Replacements in a minibinder for a Phytophthora Crinkler effector

The target is the Crinkler effector protein N-terminal domain-containing protein from Phytophthora.

Target sequence: MVLLNYALVGERGVSSIIVDELMTVAILKKEIKKDNPATITGDAKDLQLYLAKKQDEWLPDNGALNTLLESEIDTSSYLHMRGLWELRKPELFGPGVSLGKKVVHVLVVVPTEKRAASDPVPALDRCI

Starting binder sequence: MSRREIKEILDLLLSEFLEYFRERGGERGRRNRRRIQRFLRNGEGSEEEYLRLIRILMYSVRGEPEIVRVLRYMERLVREYFRQ

Co-folded model of the target and the binder:
């Protein structure tokens, strides 16, 4: 079992999840969606997960992280976590990897939902 | 683990194999994508059809033990799904 900290791009804050490192990244996506049903309304398979490591250091869980999460993240700066990879992969969270403290391990990108073009329905207070 | 949860995981992992074989083109990759797409389109195959698909994929990725382990896990899930 491993404790992973993850952050949803476009939202503030960091969440924790305890998972089996023998799981695949695809199953981690499913577990993250299960914990965030109001925010993640699309299929778990469409989540894009990135290793929150830059220059061999985890991103700190601080105000700069919240600023980053609210910005347009350059995902090319982070390792894309492929769905069939096991979490115990040495490049991810294998036995030799230090997880540190007060950091984020996974950045979660929720694909932009395609919104049907529609006229706004006025709220009663706004129309009346 | 419920039958519904097993099915969701199996569908999720098959979708990941579609992407895996798309990135690894060639004739074998195209054949394996078509096999998976047909299987997903039909909704639910028999246990024998599921295990046959998994065996074909295991042979295709036999040089990658990490990917073979995922398919062995899927094989266990299929057997559990149809036991219920």
């Amino acid at each position: 079992m491993v404790l992973l900290n993850y952050a949803l791009v476009g939202e503030r804050g960091v969440s924790s999840i305890i998972v089996d490192e023998l799981m695949t990244v695809a199953i981690l996506k499913k577990e993250i969606k299960k914990d965030n049903p109001a925010t993640i309304t699309g299929d778990a398979k469409d989540l894009q997960l990135y290793l929150a490591k830059k220059q061999d250091e985890w991103l700190p869980d601080n105000g700069a992280l919240n600023t980053l999460l609210e910005s347009e993240i350059d995902t090319s700066s982070y390792l894309h976590m492929r769905g069939l990879w096991e979490l115990r992969k040495p490049e991810l969270f294998g036995p030799g990897v230090s997880l540190g403290k007060k950091v984020v391990h996974v950045l979660v990108v929720v694909p932009t939902e395609k919104r049907a073009a529609s006229d706004p329905v006025p709220a009663l207070d706004r129309c009346i | 683990m419920s039958r519904r949860e097993i099915k969701e995981i199996l569908d999720l992992l098959l979708s990941e194999f579609l992407e895996y074989f798309r990135e690894r083109g060639g004739e074998r990759g195209r054949r394996n994508r078509r096999r998976i797409q047909r299987f997903l389109r039909n909704g639910e195959g028999s246990e024998e059809e599921y295990l046959r698909l998994i065996r074909i994929l295991m042979y295709s990725v036999r040089g990658e033990p990490e990917i073979v382990r995922v398919l062995r896990y899927m094989e266990r899930l299929v057997r559990e799904y149809f036991r219920q």

All structures and binding outcomes here come from computer prediction, and none has been measured.

1. What does Met1Pro + Leu13Tyr do to the starting binder? Met1 has no steady target contact, and Leu13, on helix 1, only grazes target Thr24, Ala26 and Leu84. The result is a predicted gain, and this candidate becomes the running best. Tyr13 hydrogen-bonds to target Thr24 and packs against Thr24, Ala26 and Ile27. Binder Ser15 gains contact with target Lys45, while binder Val70 and Tyr73 lose theirs with target Thr24 and Ile27. Since Pro1 touches nothing steadily, the tyrosine's ring and hydroxyl are the likelier cause, though the replacements are not separated.

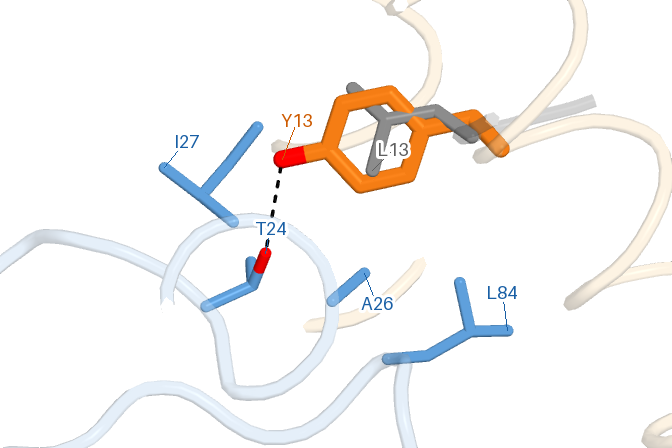
Binder Leu13Tyr, with the old side chain gray, the new one orange, and target Thr24, Ala26, Ile27 and Leu84 blue. Only one of the repeated predictions is pictured each time, with dashes for its possible hydrogen bonds; the text counts only contacts that most of the models share.

2. How does Glu19Met + Ile67Met compare with the running best? Glu19 brushes target Arg82, and Ile67, on helix 4, rests against target Leu84. The candidate scores far below it. Met67 still meets target Leu84, while Met19 has no steady partner. Losing a negative charge near the arginine, or trading a branched side chain for a floppier one, may be responsible.

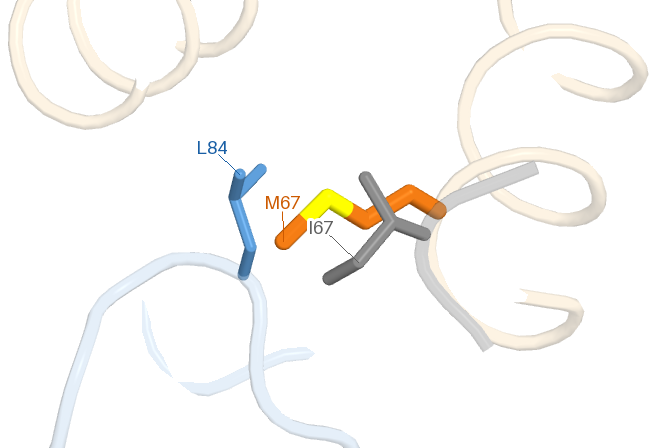
Binder Ile67Met beside target Leu84.

3. What follows from Leu12Asp + Glu19Tyr? Leu12 lies against target Ala26 and Lys45, and Glu19 is just within reach of target Arg82. The predicted loss is large, and no reliable bound arrangement emerges. Aspartate is short and charged, so it probably cannot replace leucine's nonpolar packing, and the tyrosine also removes an acid near the arginine.

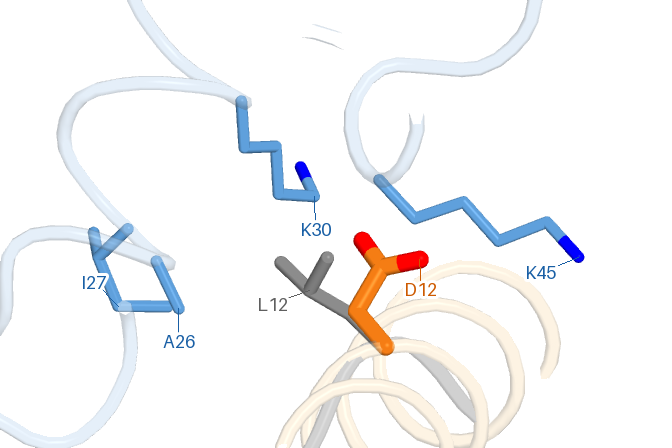
Binder Leu12Asp laid onto the earlier design's pose, with target Ala26, Ile27, Lys30 and Lys45.

4. Which way does Glu5Trp + Ser15Gly move the prediction? In the running best, Glu5 forms a salt bridge with target Lys30, and Ser15 touches target Lys45. The modelled interaction gets much weaker. Trp5 finds no steady contact, and Gly15 hardly reaches the lysine. The missing charge pair may matter, as may glycine's tendency to destabilize a helix.

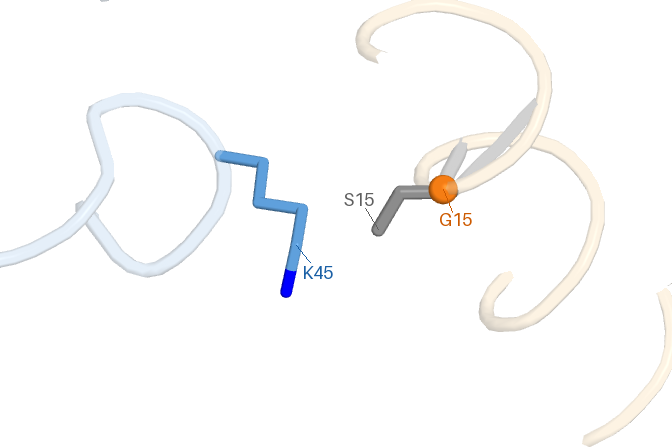
Binder Ser15Gly next to target Lys45.

5. How does Leu12Met + Arg69Tyr fare? Leu12 packs against target Ala26 and Lys45, while Arg69, on helix 4, pairs with target Glu86 and sits near the like charge of target Arg88. This is a far poorer predicted binder. Met12 keeps leucine's partners and adds target Ile27 and Lys30, but Tyr69 only skims target Glu86. The lost salt bridge is a plausible cause, and wider contact at one position evidently need not improve the whole design.

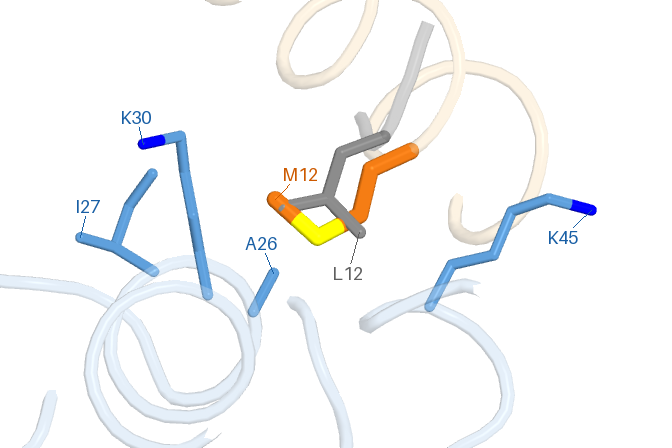
Binder Leu12Met among target Ala26, Ile27, Lys30 and Lys45.

6. What is the effect of Tyr13Arg + Glu16Gln? Tyr13 hydrogen-bonds to target Thr24 and covers Ala26 and Ile27. Glu16 lies against target Ala26, Gly83 and Leu84 and forms a salt bridge with Lys29. The pair is expected to reduce affinity sharply, and the binder cannot be placed with confidence. Arginine probably suits the tyrosine's uncharged patch badly, and both replacements make the binder more positive opposite target lysines.

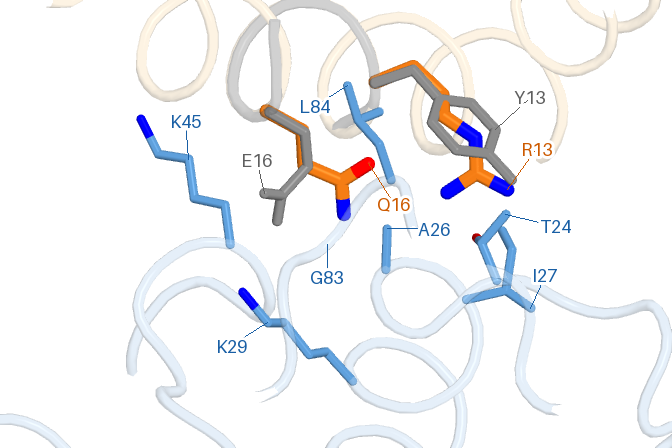
Binder Tyr13Arg + Glu16Gln laid onto the earlier design's pose, with target Thr24, Ala26, Ile27, Lys29 and Leu84.

7. What about Glu16Gln + Arg69Glu? The old residues form salt bridges with target Lys29 and Glu86, respectively. The candidate scores far below the running best and has no dependable docked position. An acid at binder position 69 might welcome target Arg88, but it would also face target Glu86, and that repulsion could account for the result.

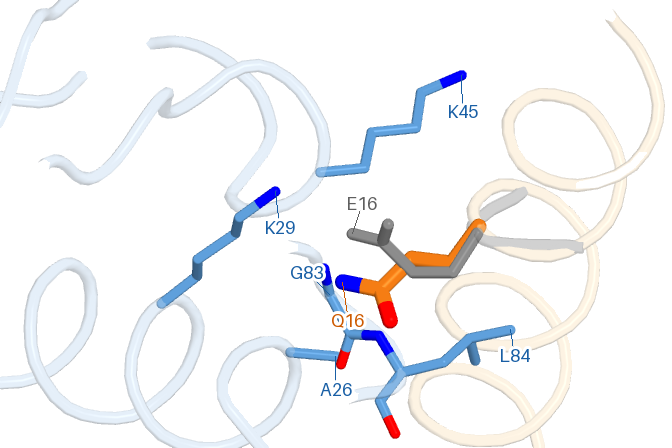
Binder Glu16Gln laid onto the earlier design's pose, near target Ala26, Lys29, Gly83 and Leu84.

8. How does the binder respond to Glu5Met + Glu8Asp? Glu5 pairs with target Lys30, which Glu8 touches only lightly. A large predicted loss follows. Met5 has no steady contact, and Asp8 stays at the fringe of the lysine. The shorter acid apparently cannot take over the salt bridge, and aspartate is also less favorable in a helix.

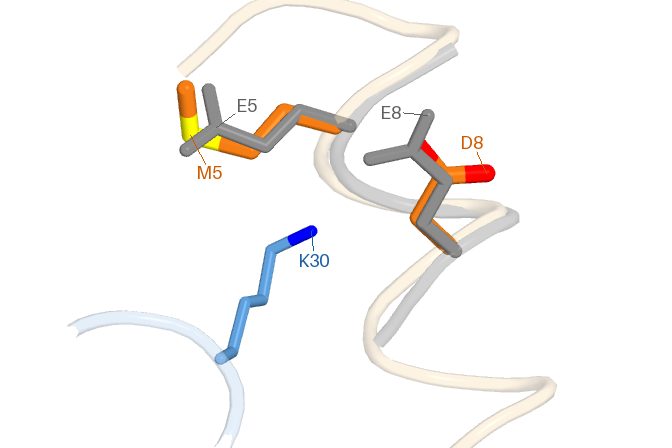
Binder Glu5Met + Glu8Asp around target Lys30.

9. What happens with Glu16Lys + Glu23Tyr? These helix 1 glutamates pair with target Lys29 and Arg82, respectively. The modelled interaction weakens greatly, leaving no trustworthy pose. Binder Lys16 would put a positive charge beside target Lys29, and Tyr23 cannot form a salt bridge, so a charge mismatch is a likely explanation.

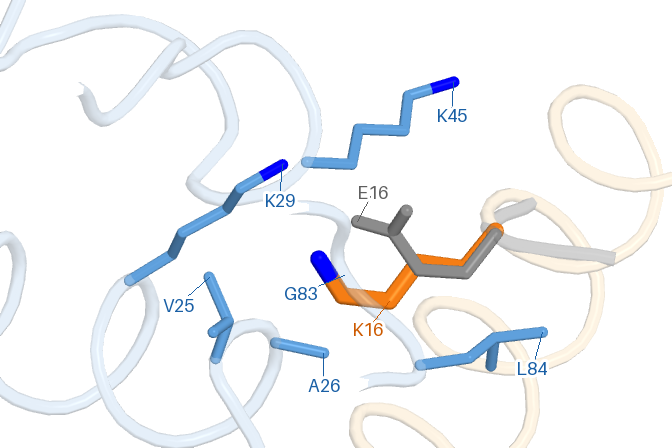
Binder Glu16Lys laid onto the earlier design's pose, with target Ala26, Lys29, Lys45, Gly83 and Leu84.

10. Where does Tyr13Ser + Glu16Gln stand? Tyr13 lies across target Thr24, Ala26 and Ile27, and Glu16 spans target Ala26, Lys29, Gly83 and Leu84. It is a much poorer predicted binder, with an uncertain placement on the target. Serine keeps a hydroxyl but lacks the ring's reach and surface, which suggests that a hydroxyl alone is not enough, although Gln16 may contribute.

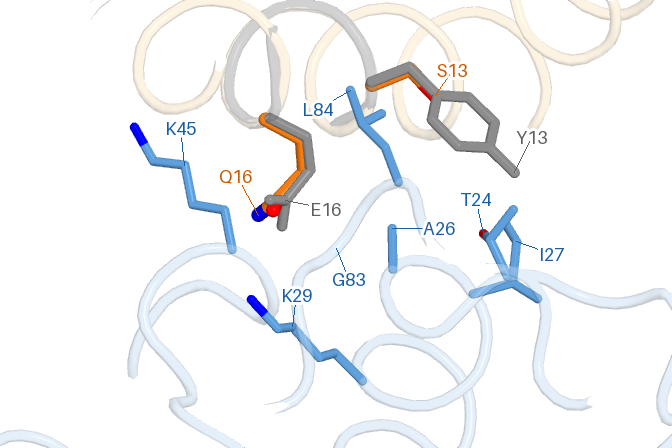
Binder Tyr13Ser + Glu16Gln laid onto the earlier design's pose, facing target Thr24, Ala26, Ile27, Lys29 and Leu84.

11. What comes of Glu8His + Glu23Asp? Glu8 grazes target Lys30, and Glu23 forms a salt bridge with target Arg82. These replacements are expected to reduce affinity greatly, and the prediction settles on no convincing complex. Histidine gives up a negative charge, and aspartate may be too short to reach the arginine, but without a pose neither idea can be checked.

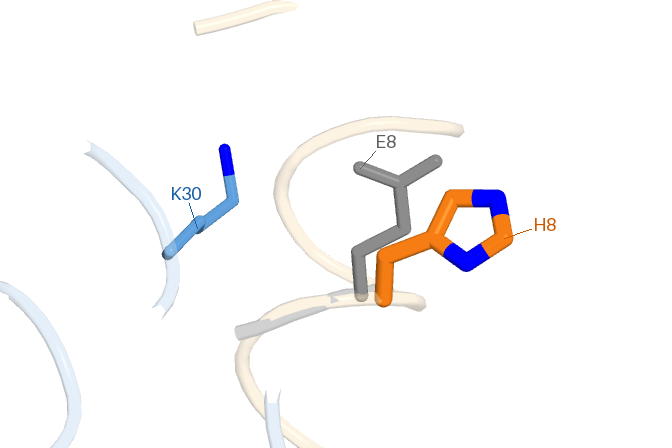
Binder Glu8His laid onto the earlier design's pose, beside target Lys30.

12. How does Phe17Tyr + Arg69Gln compare? Phe17 sits against target Leu84, and Arg69 pairs with target Glu86. The predicted loss is large. Tyr17 keeps the leucine contact, and Gln69 hydrogen-bonds to target Glu86. A neutral hydrogen bond may be a poor substitute for the charge pair, or the added hydroxyl may be unwelcome in nonpolar surroundings.

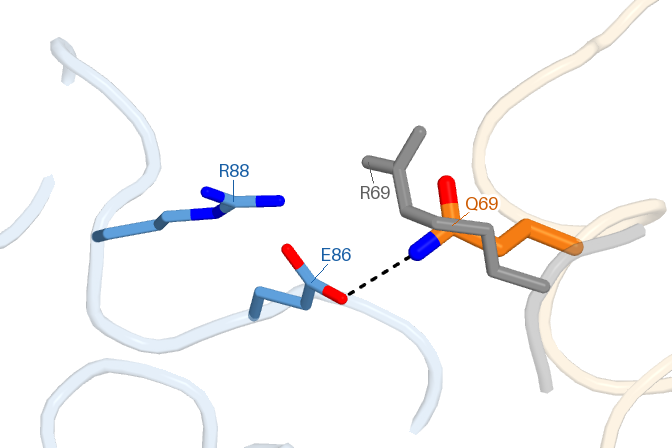
Binder Arg69Gln with target Glu86 and Arg88.

13. What does Glu16Leu + Ile67Leu do? Both old residues touch target Leu84, and Glu16 also meets target Ala26, Lys29 and Gly83. The modelled interaction gets far weaker. Leu16 retains only target Gly83 and Leu84, while Leu67 keeps its contact. Binder Tyr13 shifts from target Ala26 toward Leu84, binder Ser15 and Tyr20 lose their partners, and binder Glu5 and Tyr73 pick up target Lys34 and Met23, respectively. Such scattered changes suggest that the altered side chains seat the binder differently and less well.

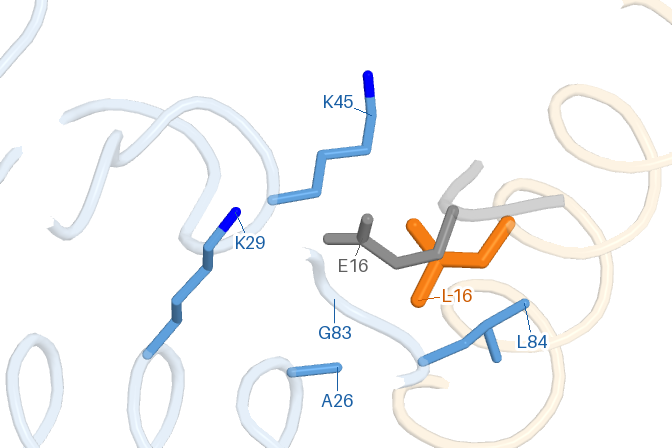
Binder Glu16Leu amid target Ala26, Lys29, Lys45, Gly83 and Leu84.

14. How does Glu16Gln + Tyr20Phe turn out? Glu16 supplies packing and the salt bridge to target Lys29, and Tyr20 rests on target Leu84. The candidate scores about level with the running best, which stays in place. Gln16 loses the salt bridge but still packs against target Ala26, Gly83 and Leu84, and Phe20 keeps the leucine contact. Unless the two effects cancel, neither that charge nor the tyrosine's hydroxyl is essential. This points to the replacements at positions 13 and 69 as the main trouble in candidates 6, 7 and 10.

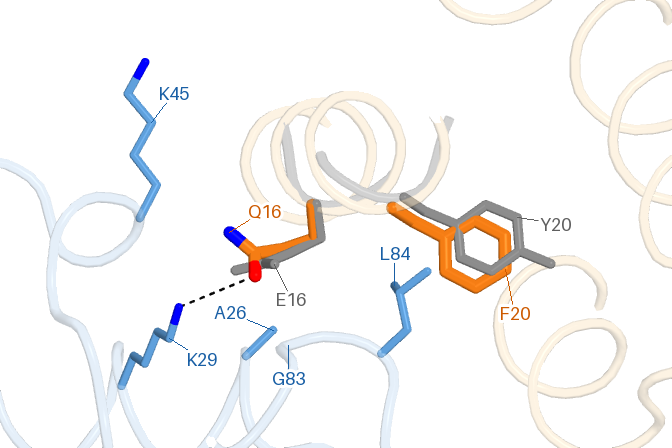
Binder Glu16Gln + Tyr20Phe, with target Ala26, Lys29, Lys45, Gly83 and Leu84.

15. What is the outcome of Arg28Glu + Tyr73Glu? In the running best, neither Arg28, on helix 2, nor Tyr73, on helix 4, has a steady target contact. The pair is expected to enhance affinity, and both replacements are carried into a new running best. Neither glutamate contacts the target steadily, so direct contacts do not explain the gain. A more negative binder may better suit this lysine- and arginine-rich face of the target.

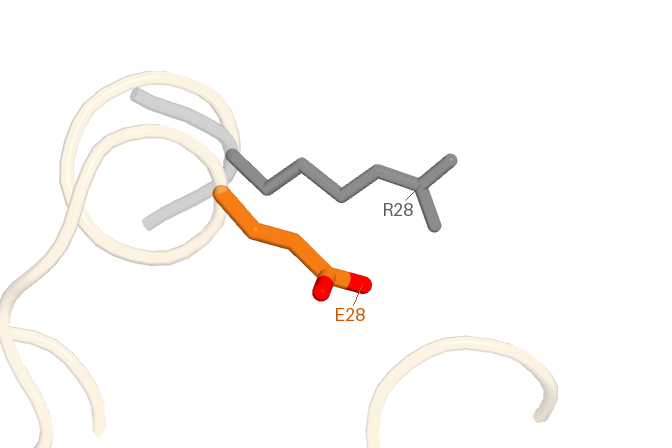
Binder Arg28Glu, with no target residue close enough to be drawn.

16. How does Glu8Lys + Ile9Ala affect the running best? Glu8 now forms a salt bridge with target Lys30, and Ile9 packs against target Ile27 and Lys30. This candidate is a far poorer predicted binder and cannot be docked with confidence. The new lysine probably repels target Lys30, while alanine would leave a gap where isoleucine supplied nonpolar bulk.

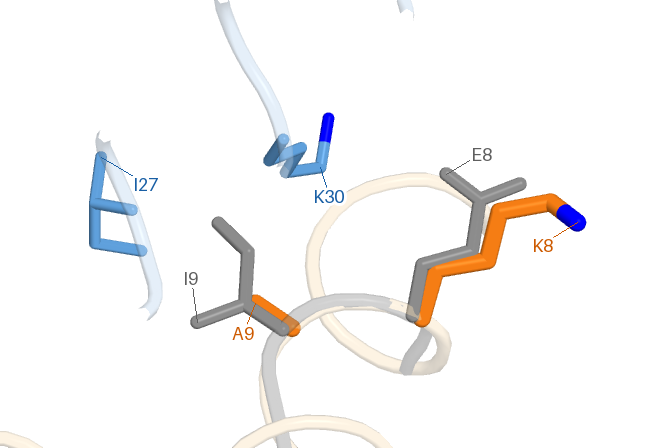
Binder Glu8Lys + Ile9Ala laid onto the earlier design's pose, with target Ile27 and Lys30.

17. What results from Glu66Asp + Arg69Pro? On helix 4, Glu66 pairs with target Lys89 and Arg69 with target Glu86. The candidate falls far below the running best in the prediction. Asp66 preserves its salt bridge and binder Val70 gains contact with target Leu84, but Pro69 scarcely touches target Glu86. The lost charge pair is again a suspect, and proline may also distort the helix.

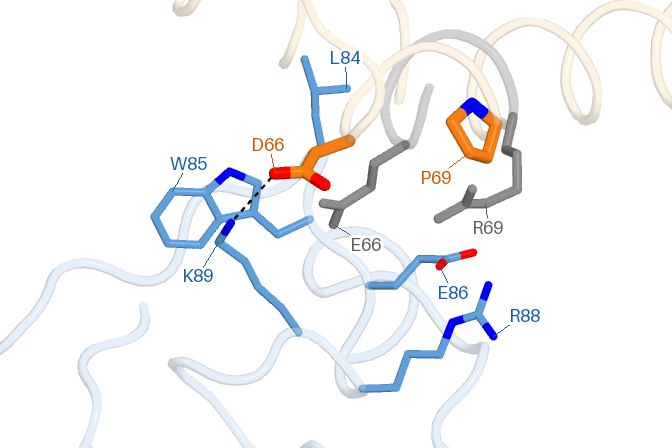
Binder Glu66Asp + Arg69Pro opposite target Leu84, Trp85, Glu86, Arg88 and Lys89.

18. Which way does Leu12Ser + Tyr20Ile go? Leu12 packs against target Ala26 and Lys45, and Tyr20 against target Leu84. It brings a large predicted loss. Ser12 has no steady contact, and although Ile20 still reaches target Leu84, binder Ile67 no longer does. Serine is probably too small and polar for its site, and removing the aromatic ring may loosen the cluster around the target's leucine.

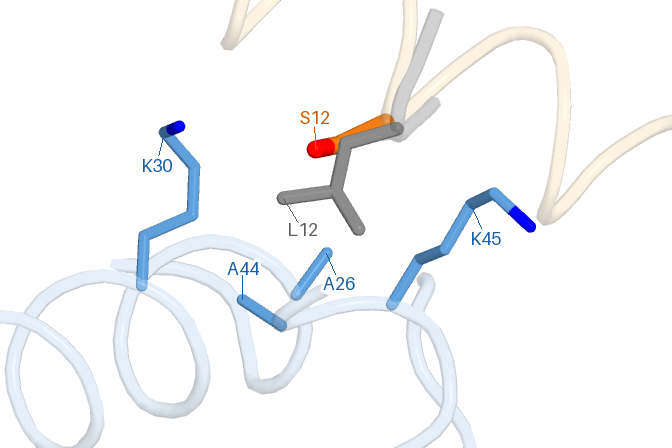
Binder Leu12Ser near target Ala26, Lys30, Ala44 and Lys45.

The best design overall is candidate 15, carrying Met1Pro + Leu13Tyr + Arg28Glu + Tyr73Glu. It scores far above the starting binder, and its interface is predicted with confidence.

Final binder sequence: PSRREIKEILDLYLSEFLEYFRERGGEEGRRNRRRIQRFLRNGEGSEEEYLRLIRILMYSVRGEPEIVRVLREMERLVREYFRQ

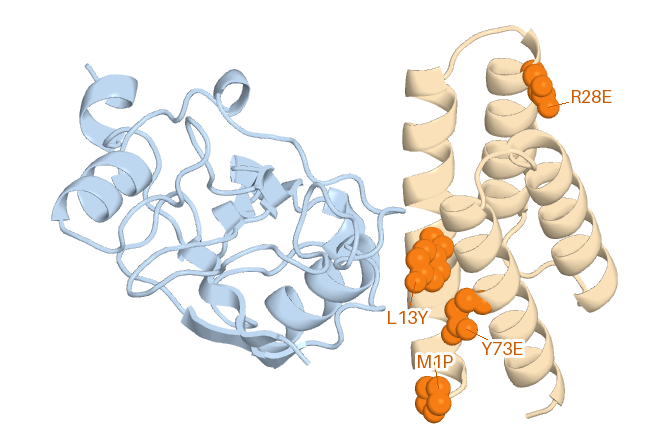
The final complex, with the target pale blue, the binder pale orange, and side chains that differ from the start shown as orange spheres.

The predictions favor a binder that covers two largely nonpolar patches and surrounds them with complementary charges, though paired replacements leave each position's share uncertain. Around target Thr24, Ala26 and Ile27, they favor nonpolar bulk at binder positions 9 and 12, and a tyrosine at 13 that both packs and hydrogen-bonds. Target Leu84 is best served by binder Phe17, Ile67 and an aromatic ring at 20. Binder position 16 appears to need the shape and polarity of glutamate or glutamine, and Ser15 adds contact with target Lys45.

Among the charges, the favored design sets binder Glu5 and Glu8 against target Lys30, Glu19 and Glu23 against target Arg82, and Glu66 against target Lys89. Binder Arg69 answers target Glu86, and every candidate replacing it shows a large predicted loss. Extra negative charge away from the contacts may also help. The predictions argue against positive residues facing the target's lysines, small or polar substitutes at binder positions 9 and 12, loss of the ring at 13, and glycine or proline within the contacting helices.